Student: What is the starting design, and how does it sit?

Tutor: It is a nanobody against the divalent-cation tolerance protein CutA from Campylobacterota, modelled against the target's strands around Y44 and W46. Structures and binding effects here are all predictions, so experiments might show otherwise.

Student: The target sequence is: MNKTDYCIVTTTVDTEKSAKEIARTLLEARLAACIQIFPIESLYHWEGAVAESREFLLQMKTRSGHFPAIQEQIEQLHSYDIPEIIMTPLLDANEAYLAWIDEETL

The starting binder, numbered sequentially rather than by an antibody scheme, is: QVQLQESGGGLVEAGGSLRLSCLGSGLLSSLDAVGWFRQAPGKEREFVASINSNGGTTNYADSVKGRFTISRDNAKNTVYLQMSSLKPEDTAVYYCAGPKKGKKSVWGQGTQVTVSS

This is the structural model for those sequences.
Amino acid sequence: MNKTDYCIVTTTVDTEKSAKEIARTLLEARLAACIQIFPIESLYHWEGAVAESREFLLQMKTRSGHFPAIQEQIEQLHSYDIPEIIMTPLLDANEAYLAWIDEETL
Amino acid sequence: QVQLQESGGGLVEAGGSLRLSCLGSGLLSSLDAVGWFRQAPGKEREFVASINSNGGTTNYADSVKGRFTISRDNAKNTVYLQMSSLKPEDTAVYYCAGPKKGKKSVWGQGTQVTVSS
């Protein structure tokens, strides 16, 4: 069985309110089965220094075929000029979980 | 969007001190950091010092360590650069700037510092 039909999509936002707005929108559209929200610290290069940001990471459990629609929704809702939107295909997972993703998504 | 305004520049003798201020039109804490940069005529802009909004971690260029101190006063929505033991080589236009992840950095207009020997 090729499990790469399933994936995790990640994005980051600056507020919990925005994270929940994105999560609810995607779940209501049945573009993801579950979205986990993590408070994170992000370090990045800025003008010869390292800047630090508090963000929220969203991990979306879904099917790979939904990525274009997920990207479109996130870009409409996201406040960043260049948002992170990354798909990571699954190599393997327990079949009951994958079946649940199929049941809960389009 | 936060706008930044520097003040406190001027003419000072070598060995002297100045304090620069960076005032925000909106909360500076909404930026990930506030930093000071400087540009002398004919030279590239260079990093001087920064203070992160999260935890207040400070960073300094080697050329100013021990002489300059960056600090933040949240009540006044201001970031300061205390410059001591000034040298003619510190002569430049000083800019404050701040990033926000995923957005373009904001920059002030600059304030002139001139150190005479």

What touches what?

Tutor: Binder F37, A97 and P99 lie against target W46. In CDR1, D32 hydrogen-bonds to target Y44 and S53. In CDR3, K100 and K101 form salt bridges with target D14 and E55, while G102 pairs backbone to backbone with target D81 and I82.

Student: Call the best design so far the reference. How does the binder mutant S50Y, K104R stack up against it?

Tutor: Far behind, with no reliable pose predicted. S50 in CDR2 only grazes target A49, and K104 in CDR3 grazes target D81. Tyrosine may be too bulky, but either mutation could be responsible.

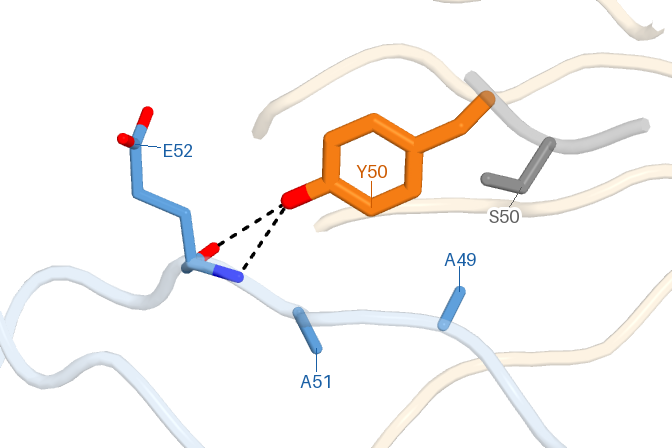
S50Y near target A49, A51 and E52, with the old side chain gray, the new one orange and target residues blue. Each close-up shows one of several predicted models, with close polar atoms joined by dashes; the text follows the consensus of the predictions, so the two can differ.

Student: Will the target be bound less tightly after P99G, G102R?

Tutor: Yes, less tightly, in the prediction. R102 gains a salt bridge to target E84 but loses glycine's backbone pairing, and G99 gives up proline's packing on target W46. Those losses may outweigh the gain.

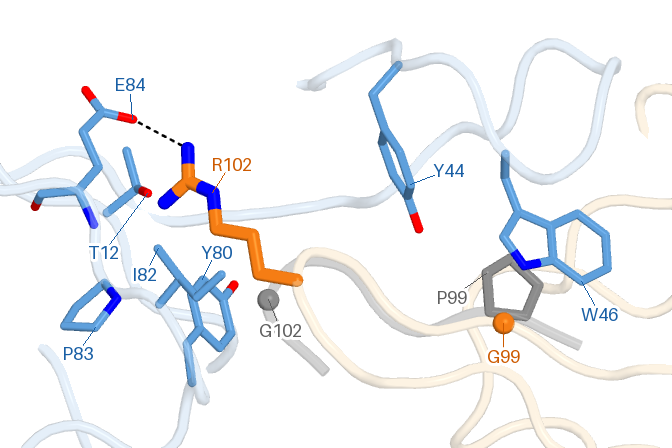
P99G and G102R near target W46, I82 and E84.

Student: Is the P99G, K100M mutant a weaker or stronger partner?

Tutor: Stronger, the model suggests, so it becomes the reference. M100 loses the bridge to target D14, but binder A33 now meets target W46, and binder S105 bonds to target E47. Perhaps glycine lets the loop resettle, though neither mutation is isolated.

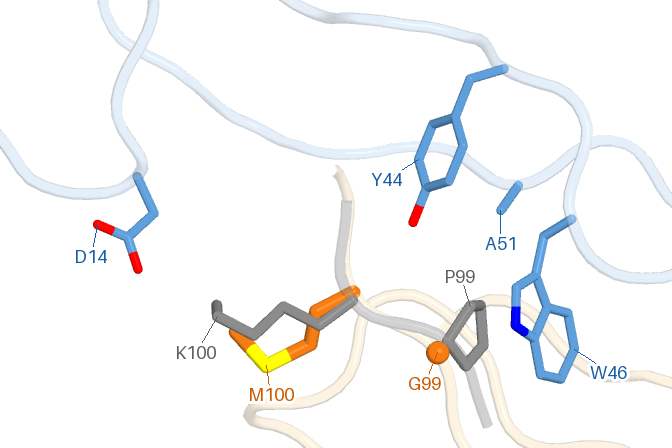
P99G and K100M near target D14, Y44 and W46.

Student: How does G35W, G102Q compare?

Tutor: It is predicted far behind, without a dependable pose. G35 in CDR1 sits by target W46, where tryptophan may not fit. Glutamine might also disturb the backbone pairing at binder 102.

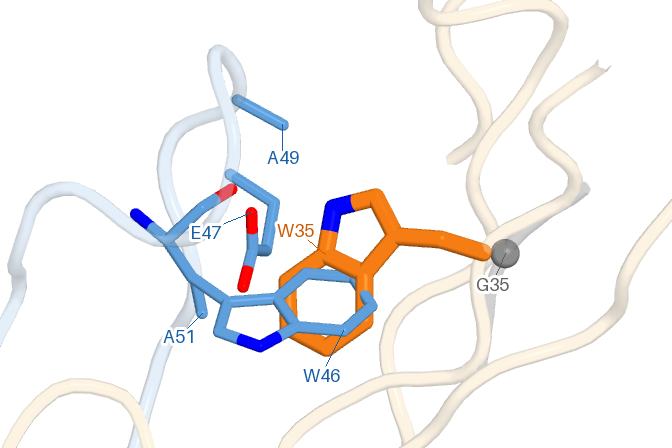
G35W near target W46 and E47, overlaid on the reference pose.

Student: Does G98W, G99M loosen binding?

Tutor: Greatly, by prediction, and the placement becomes uncertain. Both CDR3 glycines lightly touch target W46. Enlarging them together may crowd it or restrict the loop's shape.

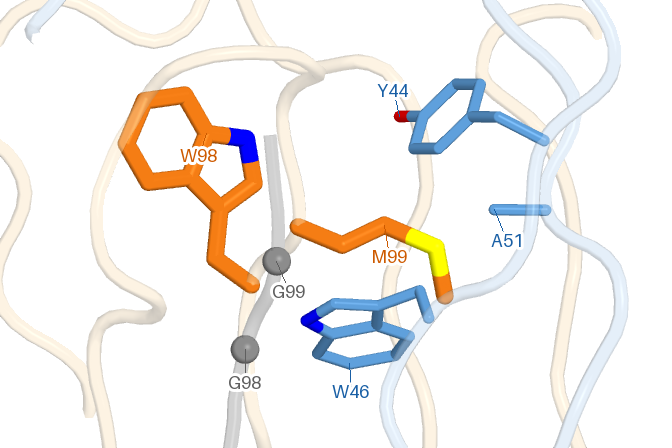
G98W and G99M near target Y44 and W46.

Student: Is N59Y, K101D weaker or stronger?

Tutor: Much weaker, the model indicates, with no convincing pose. Aspartate puts a negative charge where lysine paired with target E55, which plausibly repels. N59 in CDR2 only brushes target V50, and tyrosine's effect there is unresolved.

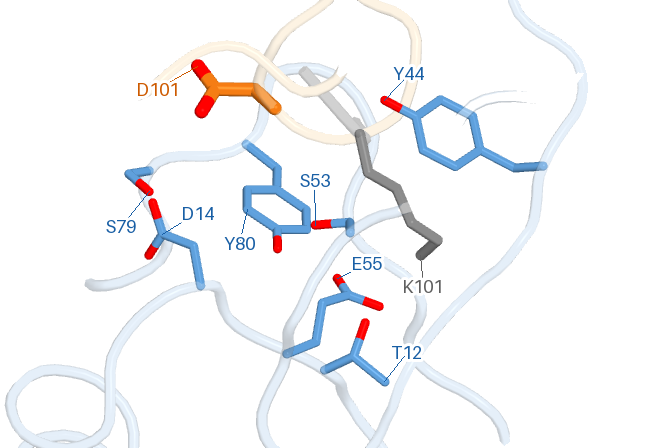
K101D near target Y44 and E55, overlaid on the reference pose.

Student: Where does D32N, A33E stand?

Tutor: Far behind in the prediction, and not reliably placed. Asparagine may alter D32's hydrogen bonds to target Y44 and S53, while glutamate brings a charge beside target W46.

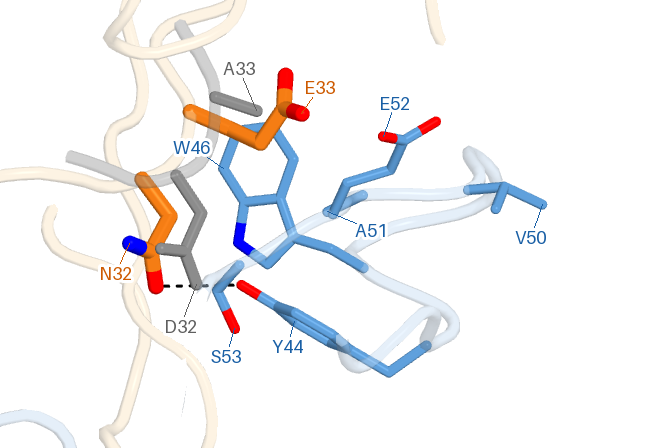
D32N and A33E near target Y44, W46 and S53.

Student: Is the target held less tightly after G98A, S105N?

Tutor: No, about equally, as modelled, so the reference stays. A98 still skims target W46. N105 keeps serine's hydrogen bonds to target W46 and E47 and adds packing, but binder D32 loses target Y44, possibly offsetting that.

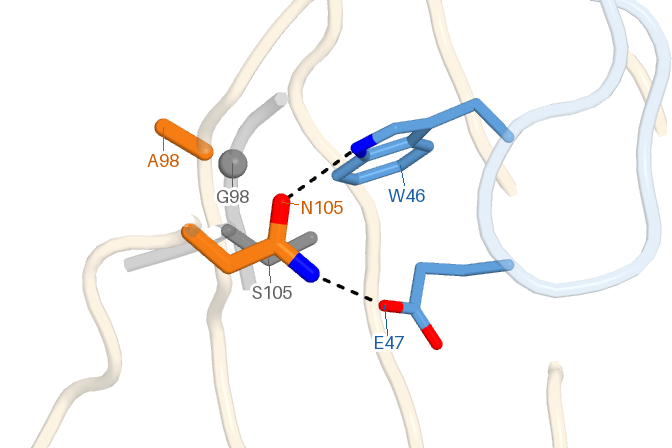
G98A and S105N near target W46 and E47.

Student: Does N54D, G102A make a weaker or stronger partner?

Tutor: A weaker one, by prediction. A102 keeps the backbone pairing and adds contact with target Y80. D54 in CDR2 brings like charge near target E52, a possible cost, though alanine could share the blame.

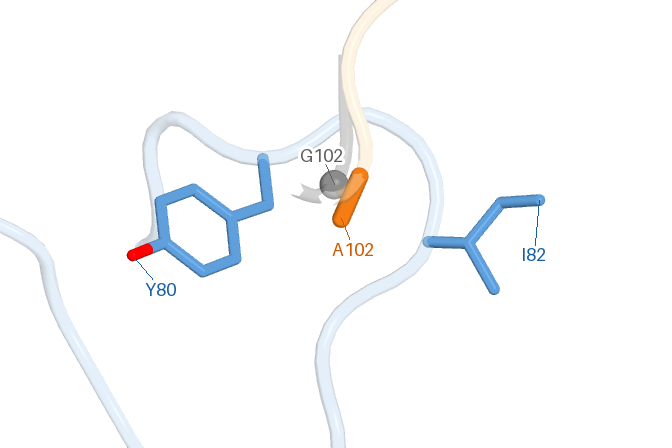
G102A near target Y80 and I82.

Student: How does D32N, K103Y measure up?

Tutor: It is computed to be far behind, lacking a trustworthy pose. K103 in CDR3 rests against target Y80, and tyrosine removes its charge. This second setback with D32N suggests the aspartate matters, without isolating it.

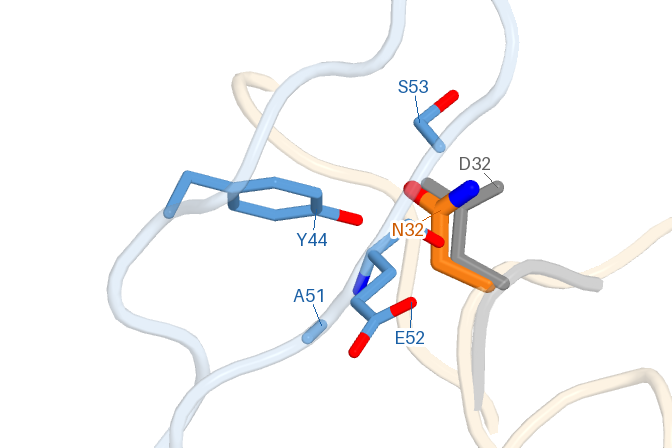
D32N near target Y44 and S53, overlaid on the reference pose.

Student: Will N52R, K101G bind less tightly?

Tutor: Yes, far less, the model says, and no pose is convincing. N52 in CDR2 bonds to the target's V50 backbone, which long arginine may not manage. Glycine removes K101's packing on target Y44 and its bridge to E55.

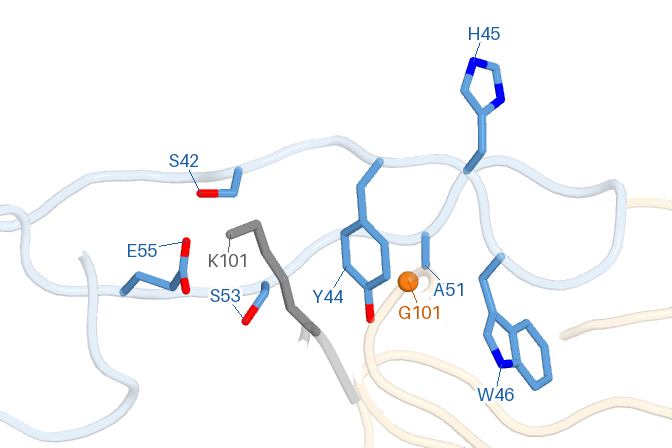
K101G near target Y44 and E55, overlaid on the reference pose.

Student: Is M100S, K101I weaker or stronger?

Tutor: Neither, by prediction, and it is not kept. Binder 100 hardly touches target Y44 either way. I101 loses the salt bridge but keeps the backbone bond to Y44 and nestles against target Y44, S53, E55 and Y80. Packing can apparently replace charge here.

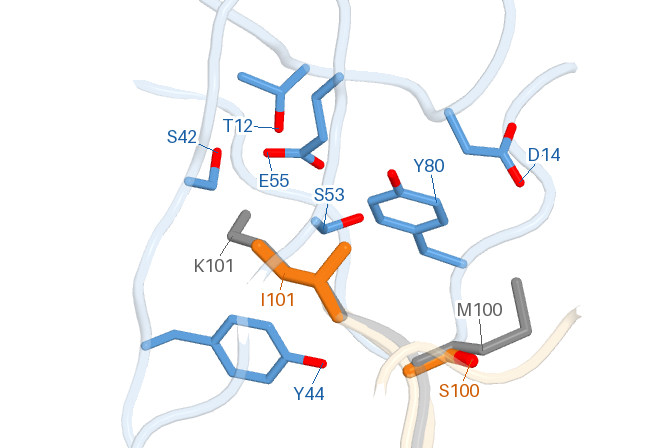
M100S and K101I near target Y44, E55 and Y80.

Student: How does D32Y, N52F fare?

Tutor: Far behind, as computed, with no settled pose. Large rings replace small polar side chains that bond to target Y44, S53 and the V50 backbone, so lost bonds and crowding are both plausible.

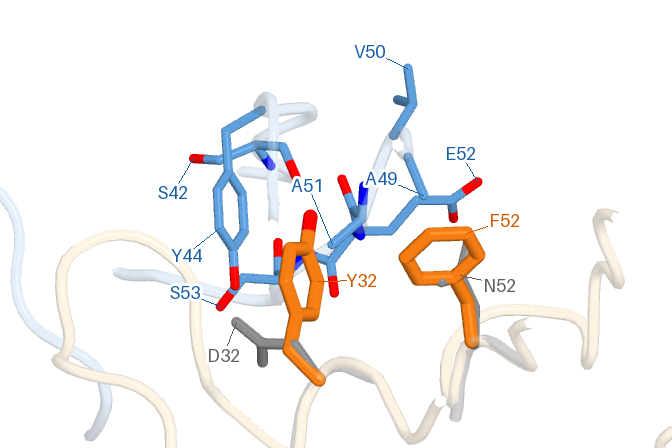
D32Y and N52F near target Y44, V50 and S53, overlaid on the reference pose.

Student: Does D32G, N54S weaken binding?

Tutor: Yes, in the model. G32 gains backbone pairing with target E52 but loses aspartate's bonds to Y44 and S53, perhaps a poor trade. S54, like asparagine, makes little contact.

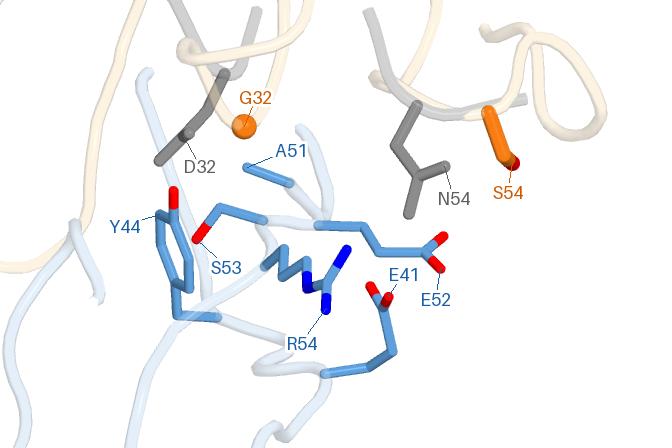
D32G and N54S near target Y44, E52 and S53.

Student: Is M100R, K103R a weaker or stronger partner?

Tutor: Stronger, by prediction, and it becomes the reference. Both arginines form salt bridges with target D14. R103 also bonds to target S79 while staying against Y80. Their long, positive side chains seem to suit this acidic patch.

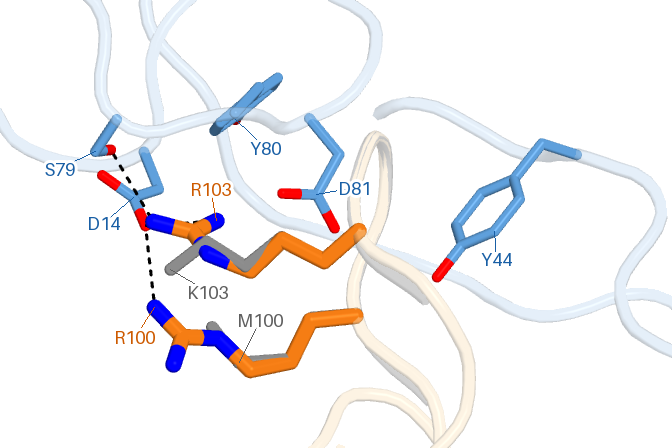
M100R and K103R near target D14, S79 and Y80.

Student: How does A33E, N52S stack up?

Tutor: Behind, as predicted. E33 still lies against target W46, but the shorter S52 loses the bond to the target's V50 backbone. That loss, or charge beside the ring, may explain it.

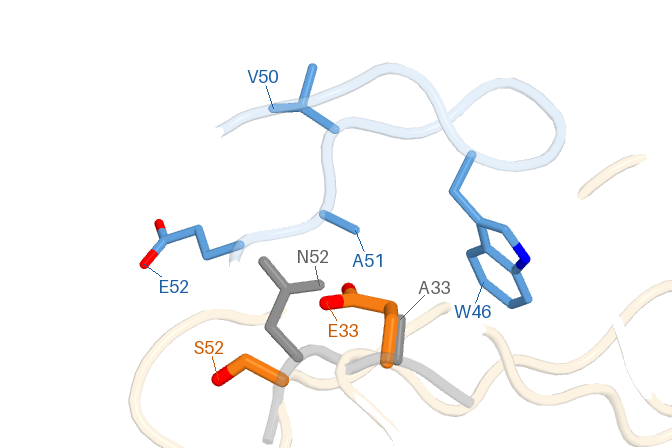
A33E and N52S near target W46 and V50.

Student: Is the target bound less tightly after K101I, G102R?

Tutor: No, more tightly, the model predicts, making this the reference. I101 again fits against target Y44 and Y80. R102 bridges to target E55 and E84, bonds to T12, and this time keeps the backbone pairing. Replacing K101 may free E55 for the arginine, although positions 100 and 103 also differ from the earlier G102R mutant.

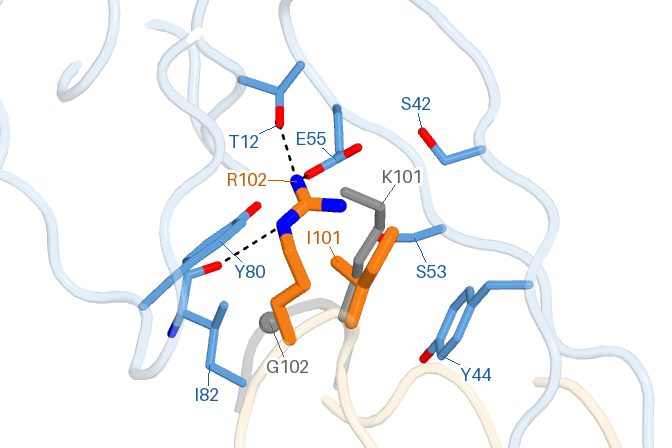
K101I and G102R near target T12, Y44, E55 and I82.

Student: Is N54D, G98Y weaker or stronger?

Tutor: Neither, as modelled, so the reference stays. D54 trades a hydrogen bond to target E41 for like charge near E52, and Y98 scarcely touches target W46. The contacts don't explain the tie, but it shows that neither this charge nor bulk at 98 is always costly.

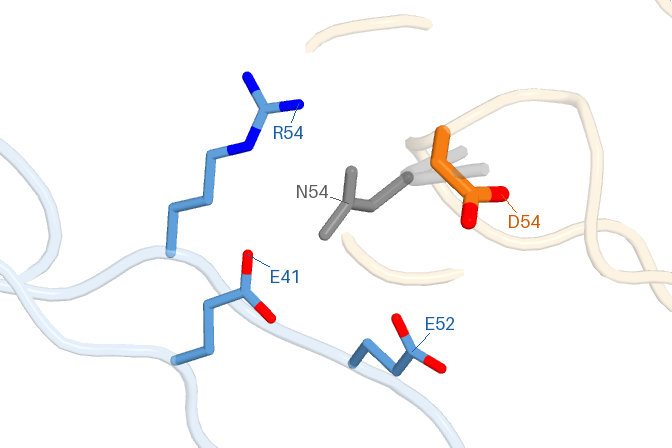
N54D near target E41, E52 and R54.

Student: Which design is best overall?

Tutor: The one carrying P99G, K100R, K101I, G102R and K103R. Its predicted binding is far better than the start's, with moderate confidence in the interface.

Its sequence is: QVQLQESGGGLVEAGGSLRLSCLGSGLLSSLDAVGWFRQAPGKEREFVASINSNGGTTNYADSVKGRFTISRDNAKNTVYLQMSSLKPEDTAVYYCAGGRIRRKSVWGQGTQVTVSS

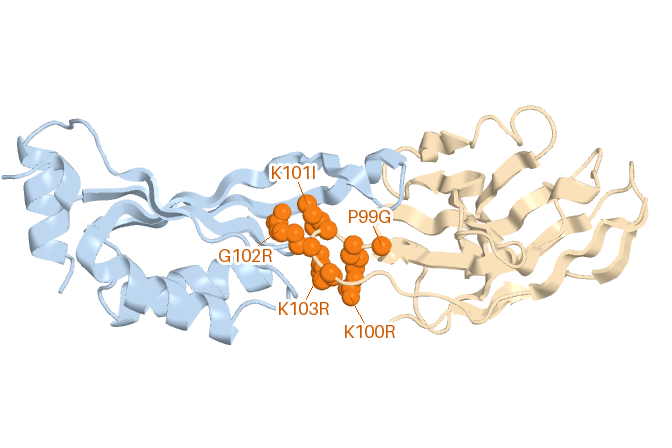
The final complex, with the target pale blue, the binder pale orange and side chains changed from the start as orange spheres.

Student: What does this target want from a binder?

Tutor: The predictions favor a CDR3 with glycine at 99, hydrophobic isoleucine at 101 against target Y44 and Y80, and arginines at 100, 102 and 103 for the acidic patch of target D14, E55 and E84. The backbone at 102 should stay paired with target D81 and I82.

They also favor keeping binder D32 and N52 for hydrogen bonds, A33 and F37 against target W46, and a small polar residue at 105. Avoid aspartate or glycine at 101 and large rings at 32, 35, 50 or 52, remembering that each comes paired with another mutation, so its own cost is inferred.